Q: How does a binder grip a patch of exposed leucine, methionine and proline with charged residues around its rim? It has to cover the greasy surface without stranding those charges away from water. The target here is a ferrous iron transporter FeoA-like domain-containing protein from Bacillota, and the binder is a nanobody.

The target sequence: MNGERNLTELKVGDDATIARIDSADDKILKKLMALGVLPGMKVVLLQKFPSYVIKVGNTRIAADEAIARSIIVVKK

The starting nanobody: QLQLVESGGGLVQAGGSMRLSCAASGSISGYGMGWHRQAPGKQRELVAAILDGVTYYDDSVKGRFTISRDNTKNTVYLQMNSLKVEDTAVYYCARIDPRRSNLVYWGQGTQVTVSS

Modelled complex:
């Protein structure tokens, strides 16, 4: 997909819009959805070390690298 | 084409309750369903979503709003309690597929106005 990146490809402070969750594991998909990680939601990358931290809506979410790779975004 | 029709909006006093309904022209089974809202001069924002019984709520509505669905009626509901003036907006129903980009279907919206 042109313009699509996963979270690990962003720089801290980057704004993006969530395009989809690329995970075969339904439990991961549902957990992310419960935290507001859904297509169309805006996301800001806040931190990459020691773990990924993102802001989605009013919620800050910590994620390991595997989860960060599953979150597909389009950078503004 | 899937059509979504919202209903149940209107005028309500602050502290009151209101239930919105969203009727789908086709099956919603297996899909995520969401409620969004757009206040005048603001961007549309996700308020609540539901997939397979798992729910999401924006922090501004947690504990006050409840999303639910009835797959036998192809209908999604938003129960809104303890309404605030800040909840005034046009509310839109949406069908969401989180594994596929940009497959969000929208209704026409229903106006909710909360007066003090």
């Amino acid at each position: 997909m042109n313009g699509e990146r996963n979270l690990t490809e962003l720089k801290v402070g980057d704004d993006a819009t969530i395009a989809r969750i690329d995970s075969a594991d339904d439990k991961i998909l549902k957990k992310l959805m419960a935290l507001g990680v859904l297509p169309g939601m805006k996301v800001v990358l806040l931190q990459k070390f020691p773990s990924y931290v993102i802001k989605v809506g009013n919620t800050r979410i910590a994620a390991d690298e595997a989860i960060a790779r599953s979150i597909i975004v389009v950078k503004k | 084409q899937l059509q979504l029709v919202e209903s149940g909006g209107g005028l309500v006093q602050a502290g009151g309750s209101m239930r919105l309904s969203c009727a789908a022209s086709g099956s919603i089974s297996g899909y995520g369903m969401g409620w969004h809202r757009q206040a005048p001069g603001k961007q549309r924002e996700l308020v609540a979503a539901i997939l397979d019984g798992v729910t999401y709520y924006d922090d501004s509505v947690k504990g006050r709003f409840t999303i639910s669905r009835d797959n036998t009626k192809n209908t999604v509901y938003l129960q809104m309690n303890s309404l605030k003036v800040e909840d005034t907006a046009v509310y839109y129903c949406a069908r969401i597929d989180p594994r596929r980009s940009n497959l969000v279907y929208w209704g026409q919206g229903t106006q909710v106005t909360v007066s003090s």

A: Every structure and outcome here is computed rather than measured, with effects on binding inferred from models of the complex. Numbering runs sequentially along each chain, without an antibody scheme.

In the starting model, the binder's CDR2 loop lies against the target from K30 to G36, with binder D52 forming a salt bridge to K30. CDR3 reaches target residues that include I21, D26, L29 and P39, while the framework meets target M41 and K42.

Q: What does P98M, in CDR3, do?

A: Predicted affinity increases greatly. The proline touches target L29 and makes a backbone hydrogen bond with target I21. Methionine keeps both contacts and extends to target M33 and L38, while binder L51 gains contact with L29. Its long, flexible side chain probably fills hydrophobic space that the proline ring cannot reach. This variant becomes the current lead.

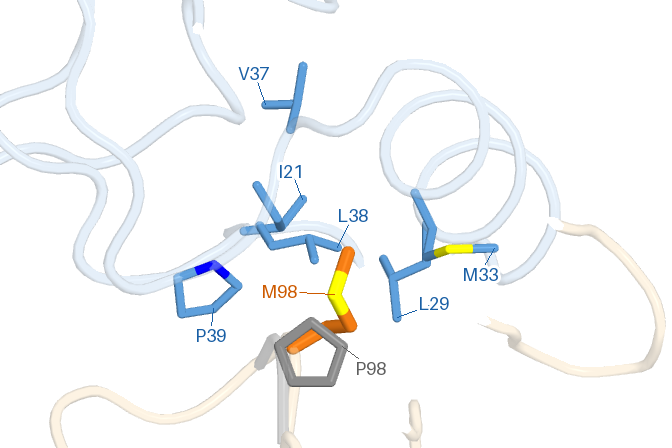
P98M beside target I21, L29, M33 and L38, with the old side chain in gray, the new one in orange and target residues in blue. The close-ups each come from a single predicted structure, whose polar contacts are dashed; the text follows the consensus of the predictions, so the two can differ.

Q: What about adding V104L, further along CDR3?

A: Predicted affinity is about the same. Valine only grazes target P39, and leucine finds no consistent partner, although binder I96 picks up target L38. The extra carbon seems to offer little, and the current lead keeps valine.

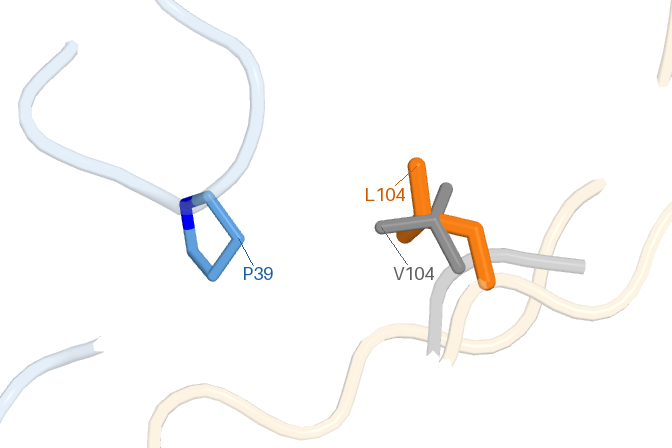
V104L shown with target P39.

Q: And M98F, which puts an aromatic ring in CDR3?

A: This variant is predicted to bind far worse than the current lead. Phenylalanine retains methionine's contacts and adds target P39, but binder L46 loses target M41 and binder Y56 loses target A34. The rigid ring may shift how the nanobody sits, so that a local gain costs contact elsewhere.

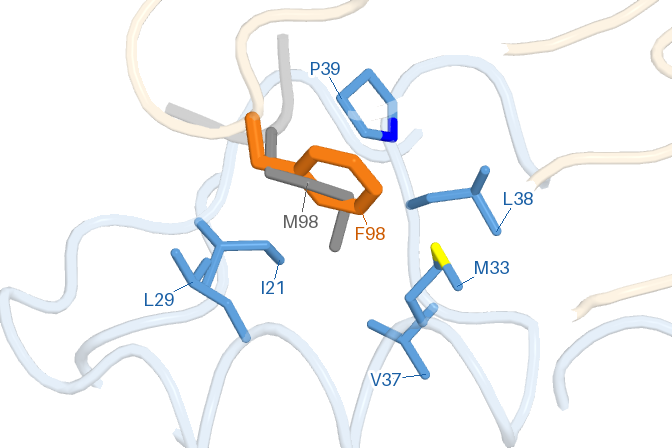
M98F among target L29, M33, L38 and P39.

Q: How does a small side chain fare there, with M98A?

A: It is expected to be a much weaker binder. The complex cannot be modelled reliably, so there are no new contacts to interpret. A single methyl group presumably cannot span target L29, M33 and L38 as methionine does. M98 stays.

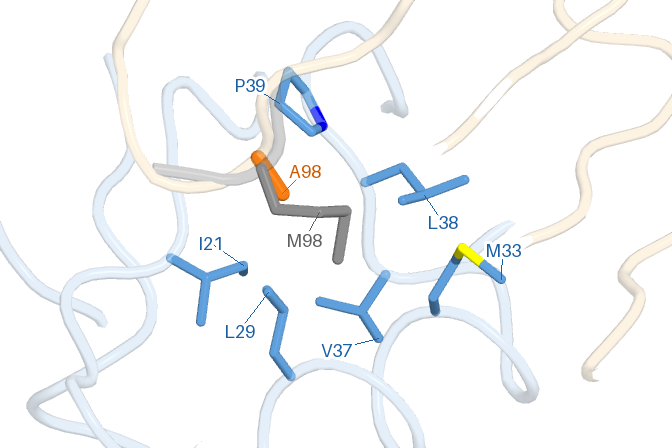
M98A with target I21, L29, M33 and L38.

Q: What happens with S101E, also in CDR3?

A: The modelled interface deteriorates. Serine forms a hydrogen bond with target E4, whereas glutamate brings a negative charge close to that same acidic side chain. Exchanging a hydrogen bond for repulsion is the likely cost, and serine is retained.

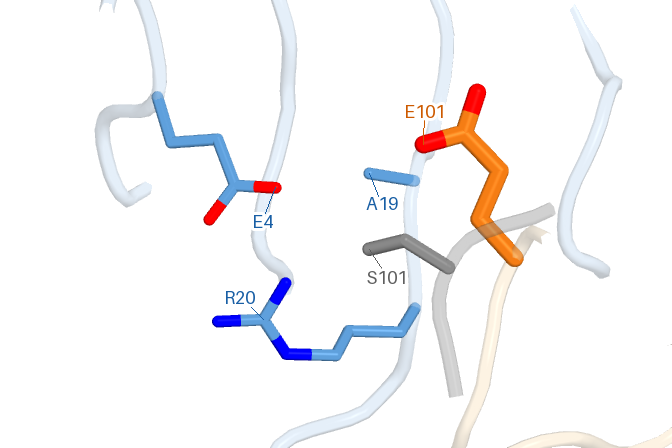
S101E near target E4, A19 and R20.

Q: Turning to CDR2, what does A49I do?

A: Predicted affinity decreases sharply. Alanine lightly brushes target M33 and L38, and isoleucine presses against both. Binder Y56 gains target L38, and binder S101 gains a hydrogen bond to the backbone of target A19. However, binder L46 loses target L38 and M41, and binder L51 loses target L29. The branched side chain may act as a wedge that lifts other residues away. Alanine stays.

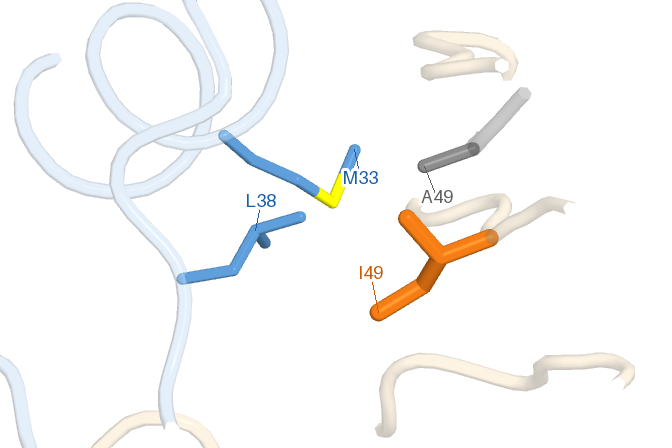
A49I facing target M33 and L38.

Q: What is the effect of R99H in CDR3?

A: The variant is predicted to bind much worse. Arginine forms a salt bridge with target D26, donates hydrogen bonds to the backbone of target S23 and A24, and rests against target L29. Histidine keeps only the S23 and L29 contacts, and binder L51 also loses L29. Being shorter and mostly neutral, it is probably a poor partner for the aspartate.

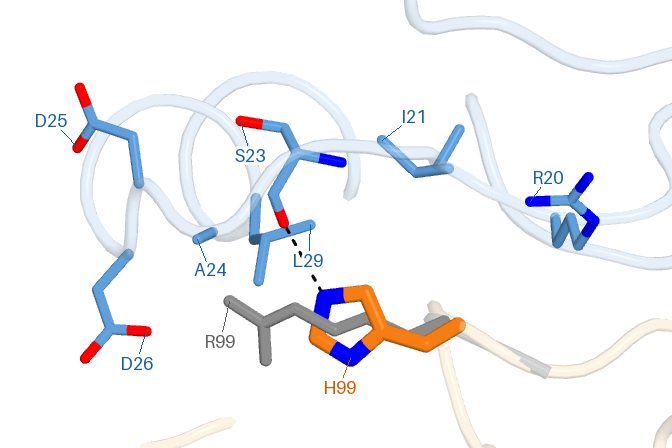
R99H with target S23, A24, D26 and L29.

Q: And the longer ring side chain of R99Y?

A: The modelled interface deteriorates badly. Tyrosine still lies against target L29, but the salt bridge and both backbone hydrogen bonds are gone. This suggests that hydrophobic contact alone is not enough here, so the current lead keeps arginine.

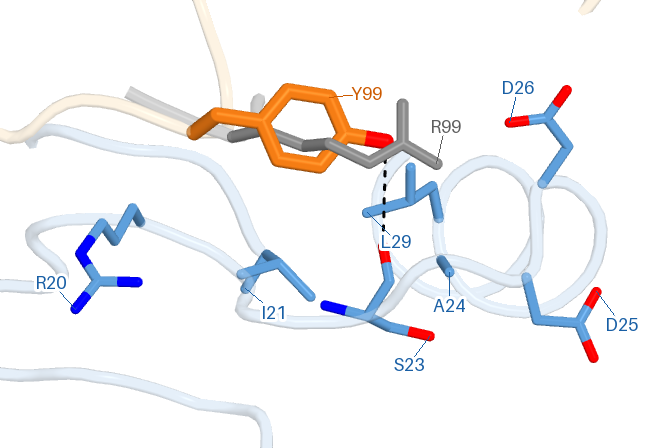
R99Y alongside target S23, A24, D26 and L29.

Q: What does N102F, in the same loop, change?

A: Predicted binding is essentially unchanged. Asparagine hardly reaches target A19, while phenylalanine covers target T17, I18, A19 and V74 and adds a backbone hydrogen bond with A19. The contacts do not explain why this brings no benefit. The mutation is not carried forward.

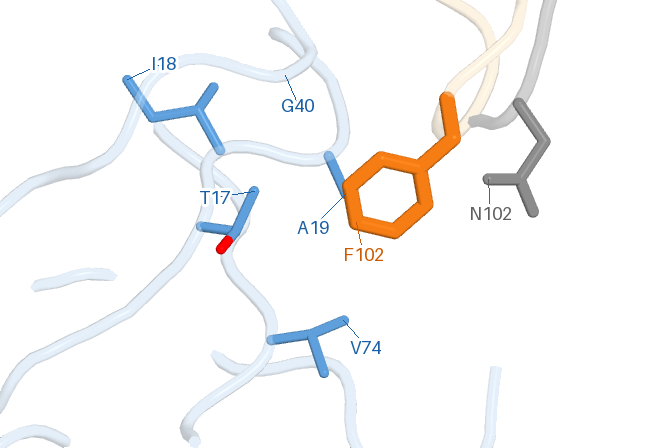
N102F next to target T17, I18, A19 and V74.

Q: How does V104M compare with the current lead?

A: It is expected to bind about equally well. Methionine turns valine's glancing contact with target P39 into a fuller one. Taken with the leucine variant, this suggests that the position tolerates several hydrophobic side chains without rewarding extra length. Valine remains.

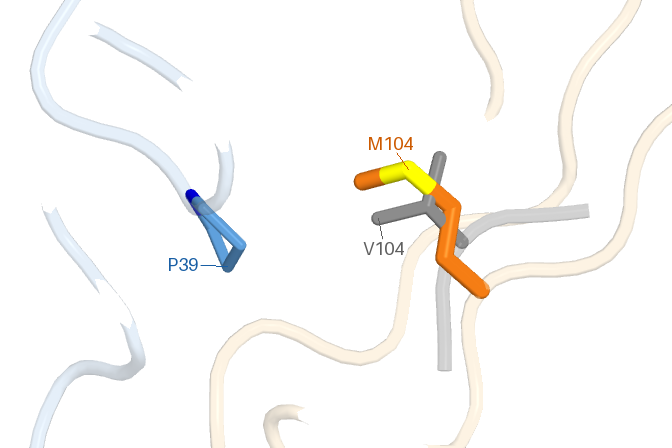
V104M beside target P39.

Q: What about T55E, which adds a charge to CDR2?

A: The modelled interface is no better and no worse. Threonine skims target M33 and A34, and glutamate skims only A34. The side chain probably remains largely in water, where a charge costs little. The current lead keeps threonine.

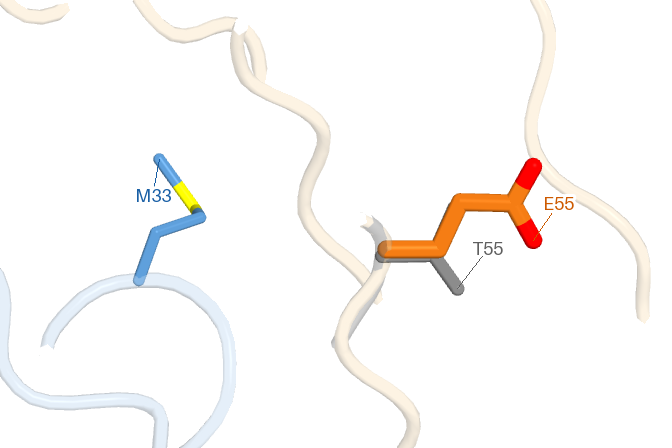
T55E shown with target M33.

Q: Back in CDR3, what comes of R99W?

A: Predicted affinity decreases greatly. No dependable arrangement of the complex emerges, so tryptophan's contacts are unknown. Like histidine and tyrosine, it lacks arginine's flexible reach and reliable positive charge, which may be why none of them substitutes opposite target D26.

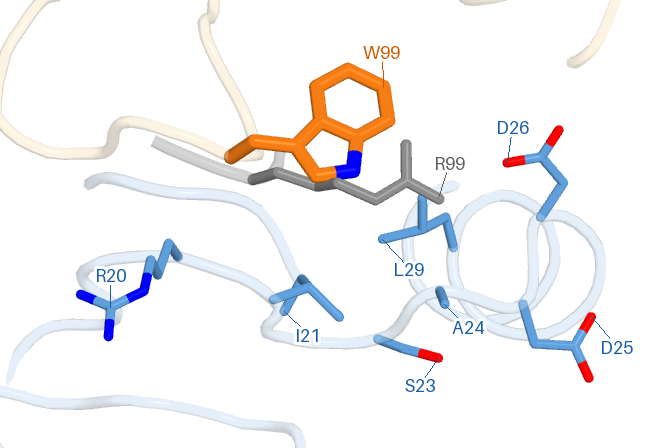
R99W near target S23, A24, D26 and L29.

Q: And D97E, which lengthens an acidic side chain in that loop?

A: Predicted affinity holds steady. Aspartate and glutamate both make only marginal contact with target P39, so the added carbon apparently has little to act on. D97 is kept.

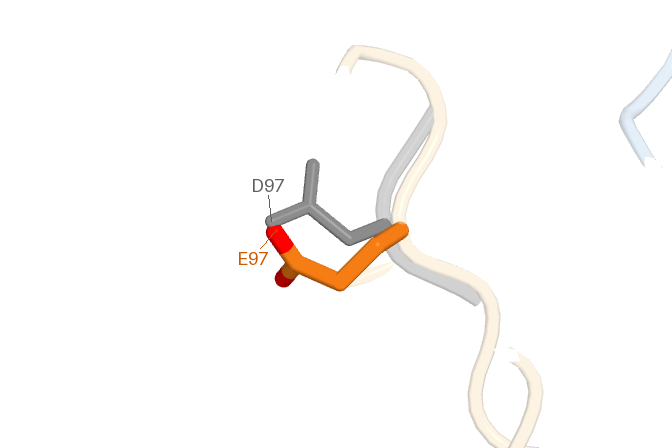
D97E, with no target residue close enough to be drawn.

Q: What does the neutral mutation S101N do?

A: This variant is predicted to bind worse. Asparagine settles against target A19 but loses serine's hydrogen bond to target E4. Glutamate loses that bond too, so the bond itself may matter, beyond any charge repulsion. Serine stays.

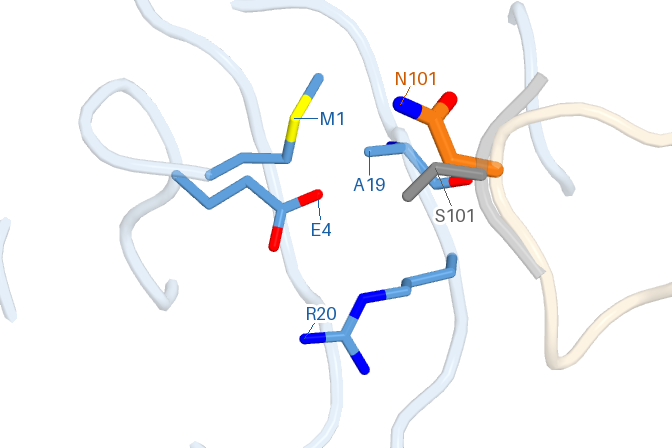
S101N with target M1, E4, A19 and R20.

Q: How does Y56I, in CDR2, fare?

A: It is expected to be a far weaker binder. In the current lead, tyrosine lies across target M33, A34, L35 and G36. Isoleucine reaches only A34 and G36, and binder L51 loses target L29. A broad, flat ring seems to cover this helix end better than a compact, branched side chain, and tyrosine is retained.

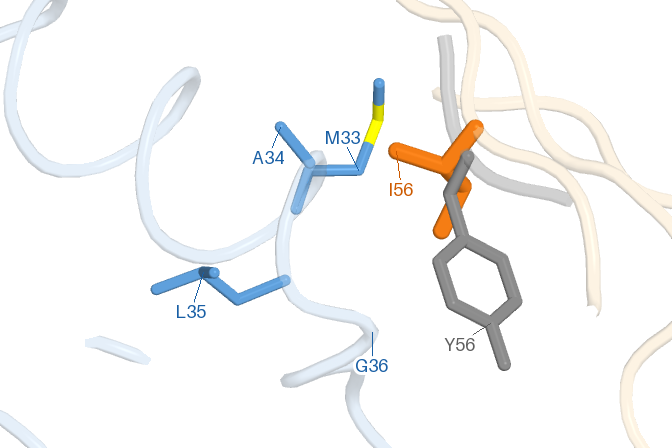
Y56I against target M33, A34, L35 and G36.

Q: What if D52G removes a CDR2 side chain altogether?

A: Predicted affinity hardly moves. Aspartate lies against target K30 and forms a salt bridge with it, while glycine leaves only a faint contact. An exposed ion pair may gain little over the same charges surrounded by water, which would explain why this one is dispensable. The current lead keeps D52.

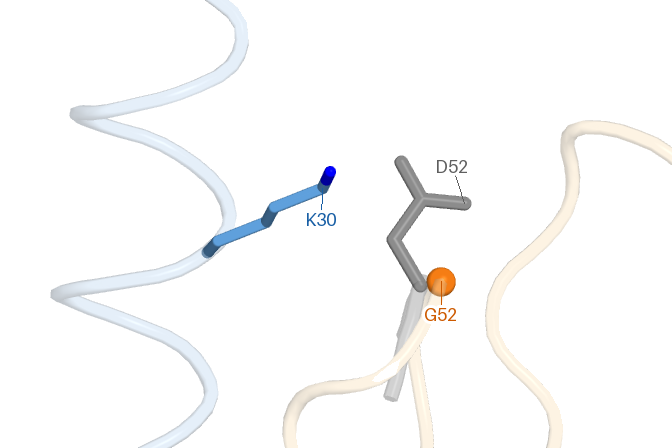
D52G opposite target K30.

Q: What is the result of M98Y?

A: The modelled interface deteriorates severely. Tyrosine keeps the backbone bond to target I21 and the contacts with target L29, M33 and L38, and it adds P39. Those contacts alone do not account for the drop. Since phenylalanine fares similarly, a rigid ring may fit this surface less well than a flexible chain.

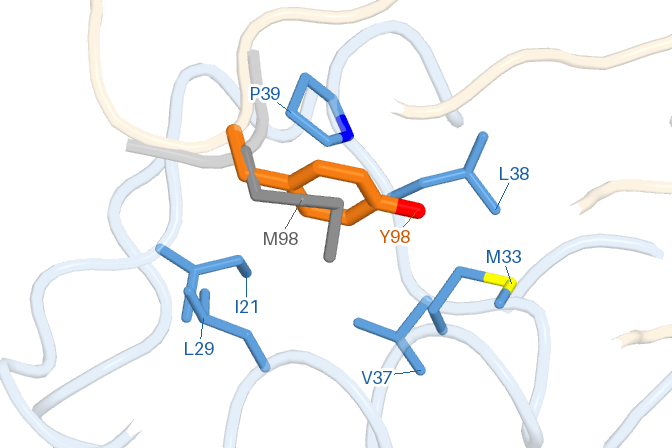
M98Y among target I21, L29, M33, L38 and P39.

Q: And M98R, which is flexible but charged?

A: It is predicted to bind far worse. The model gives no trustworthy placement of the nanobody. A plausible reason is that arginine would bury a charge among target L29, M33 and L38, whose side chains cannot replace the water it gives up. Methionine remains in the current lead.

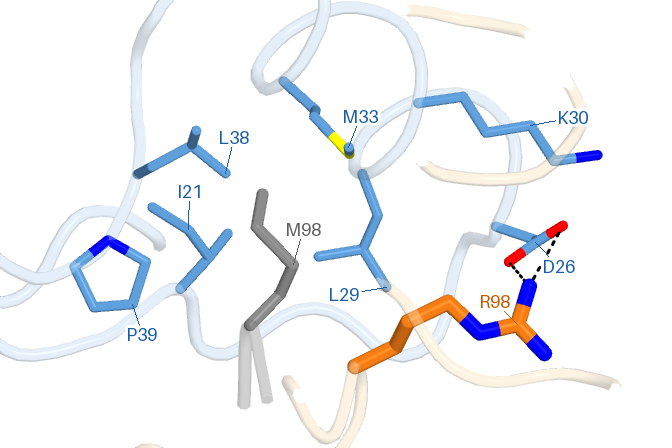
M98R with target D26, L29, K30, M33 and L38.

Q: What does N102G do in CDR3?

A: Predicted affinity increases, and this variant becomes the current lead. Asparagine makes slight contact with target A19, and glycine makes similarly slight contact with target A19, R20 and P39.

The surrounding changes look unfavorable. Binder M98 loses its backbone bond to target I21, binder R99 loses its bond to target S23, and binder L51 loses target L29. Like charges also approach, binder D52 toward target D26 and binder R99 toward target K30. The contacts therefore do not explain the gain. Glycine may let the loop adopt a less strained shape, but that is an inference.

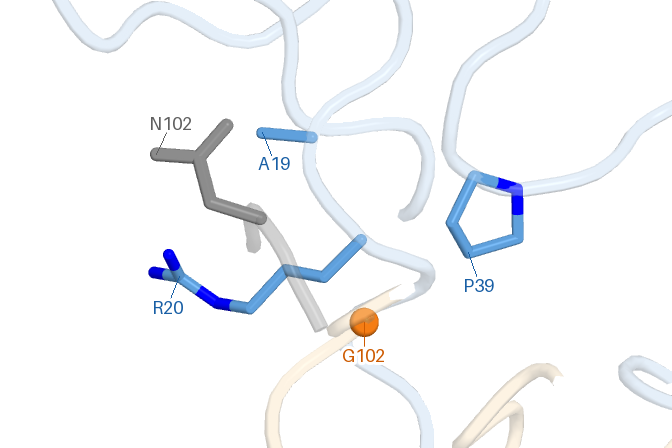
N102G near target A19, R20 and P39, with the old binder laid onto the new pose.

Q: Which design ranks best overall?

A: The variant carrying P98M and N102G. It is predicted to bind far better than the starting nanobody, and its interface is modelled with confidence.

Its sequence: QLQLVESGGGLVQAGGSMRLSCAASGSISGYGMGWHRQAPGKQRELVAAILDGVTYYDDSVKGRFTISRDNTKNTVYLQMNSLKVEDTAVYYCARIDMRRSGLVYWGQGTQVTVSS

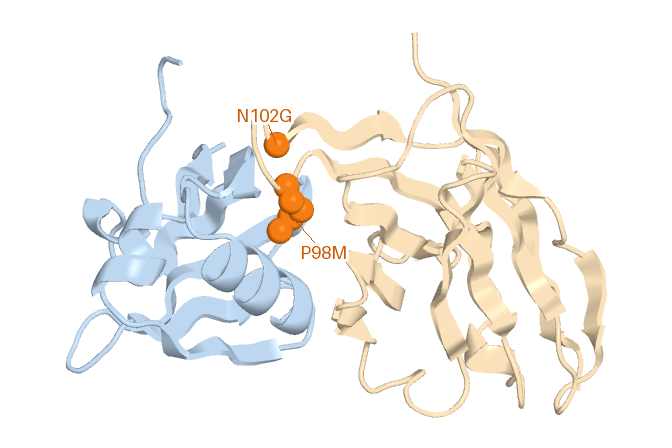
The whole final complex, with the target in pale blue, the binder in pale orange and the changes P98M and N102G as orange spheres.

Q: So what does this target want from a binder?

A: The predictions favor a well-fitted hydrophobic center. At binder position 98, that means a long, flexible, uncharged side chain, with methionine lying against target M33, L38 and P39 in the final model. Proline, alanine, arginine and both aromatic residues tried rank far lower. Binder Y56 supplies a broad ring over target M33 to G36, and binder L46, L51, V54, I96 and V104 complete the nonpolar cover.

At the rim, the predictions favor arginine at binder position 99, pairing with target D26 while resting on L29. They also favor small residues at three binder positions: alanine at 49, glycine at 102 and serine at 101, although the serine's bond to target E4 is not among the final contacts. Binder positions 52, 55, 97 and 104 tolerate the mutations tried.

The changes to avoid are rings at 98 or 99, added bulk at 49, loss of the ring at 56, and an acidic side chain beside target E4. Extra contacts at one residue do not guarantee higher predicted affinity, so each mutation should be judged by how the whole interface responds.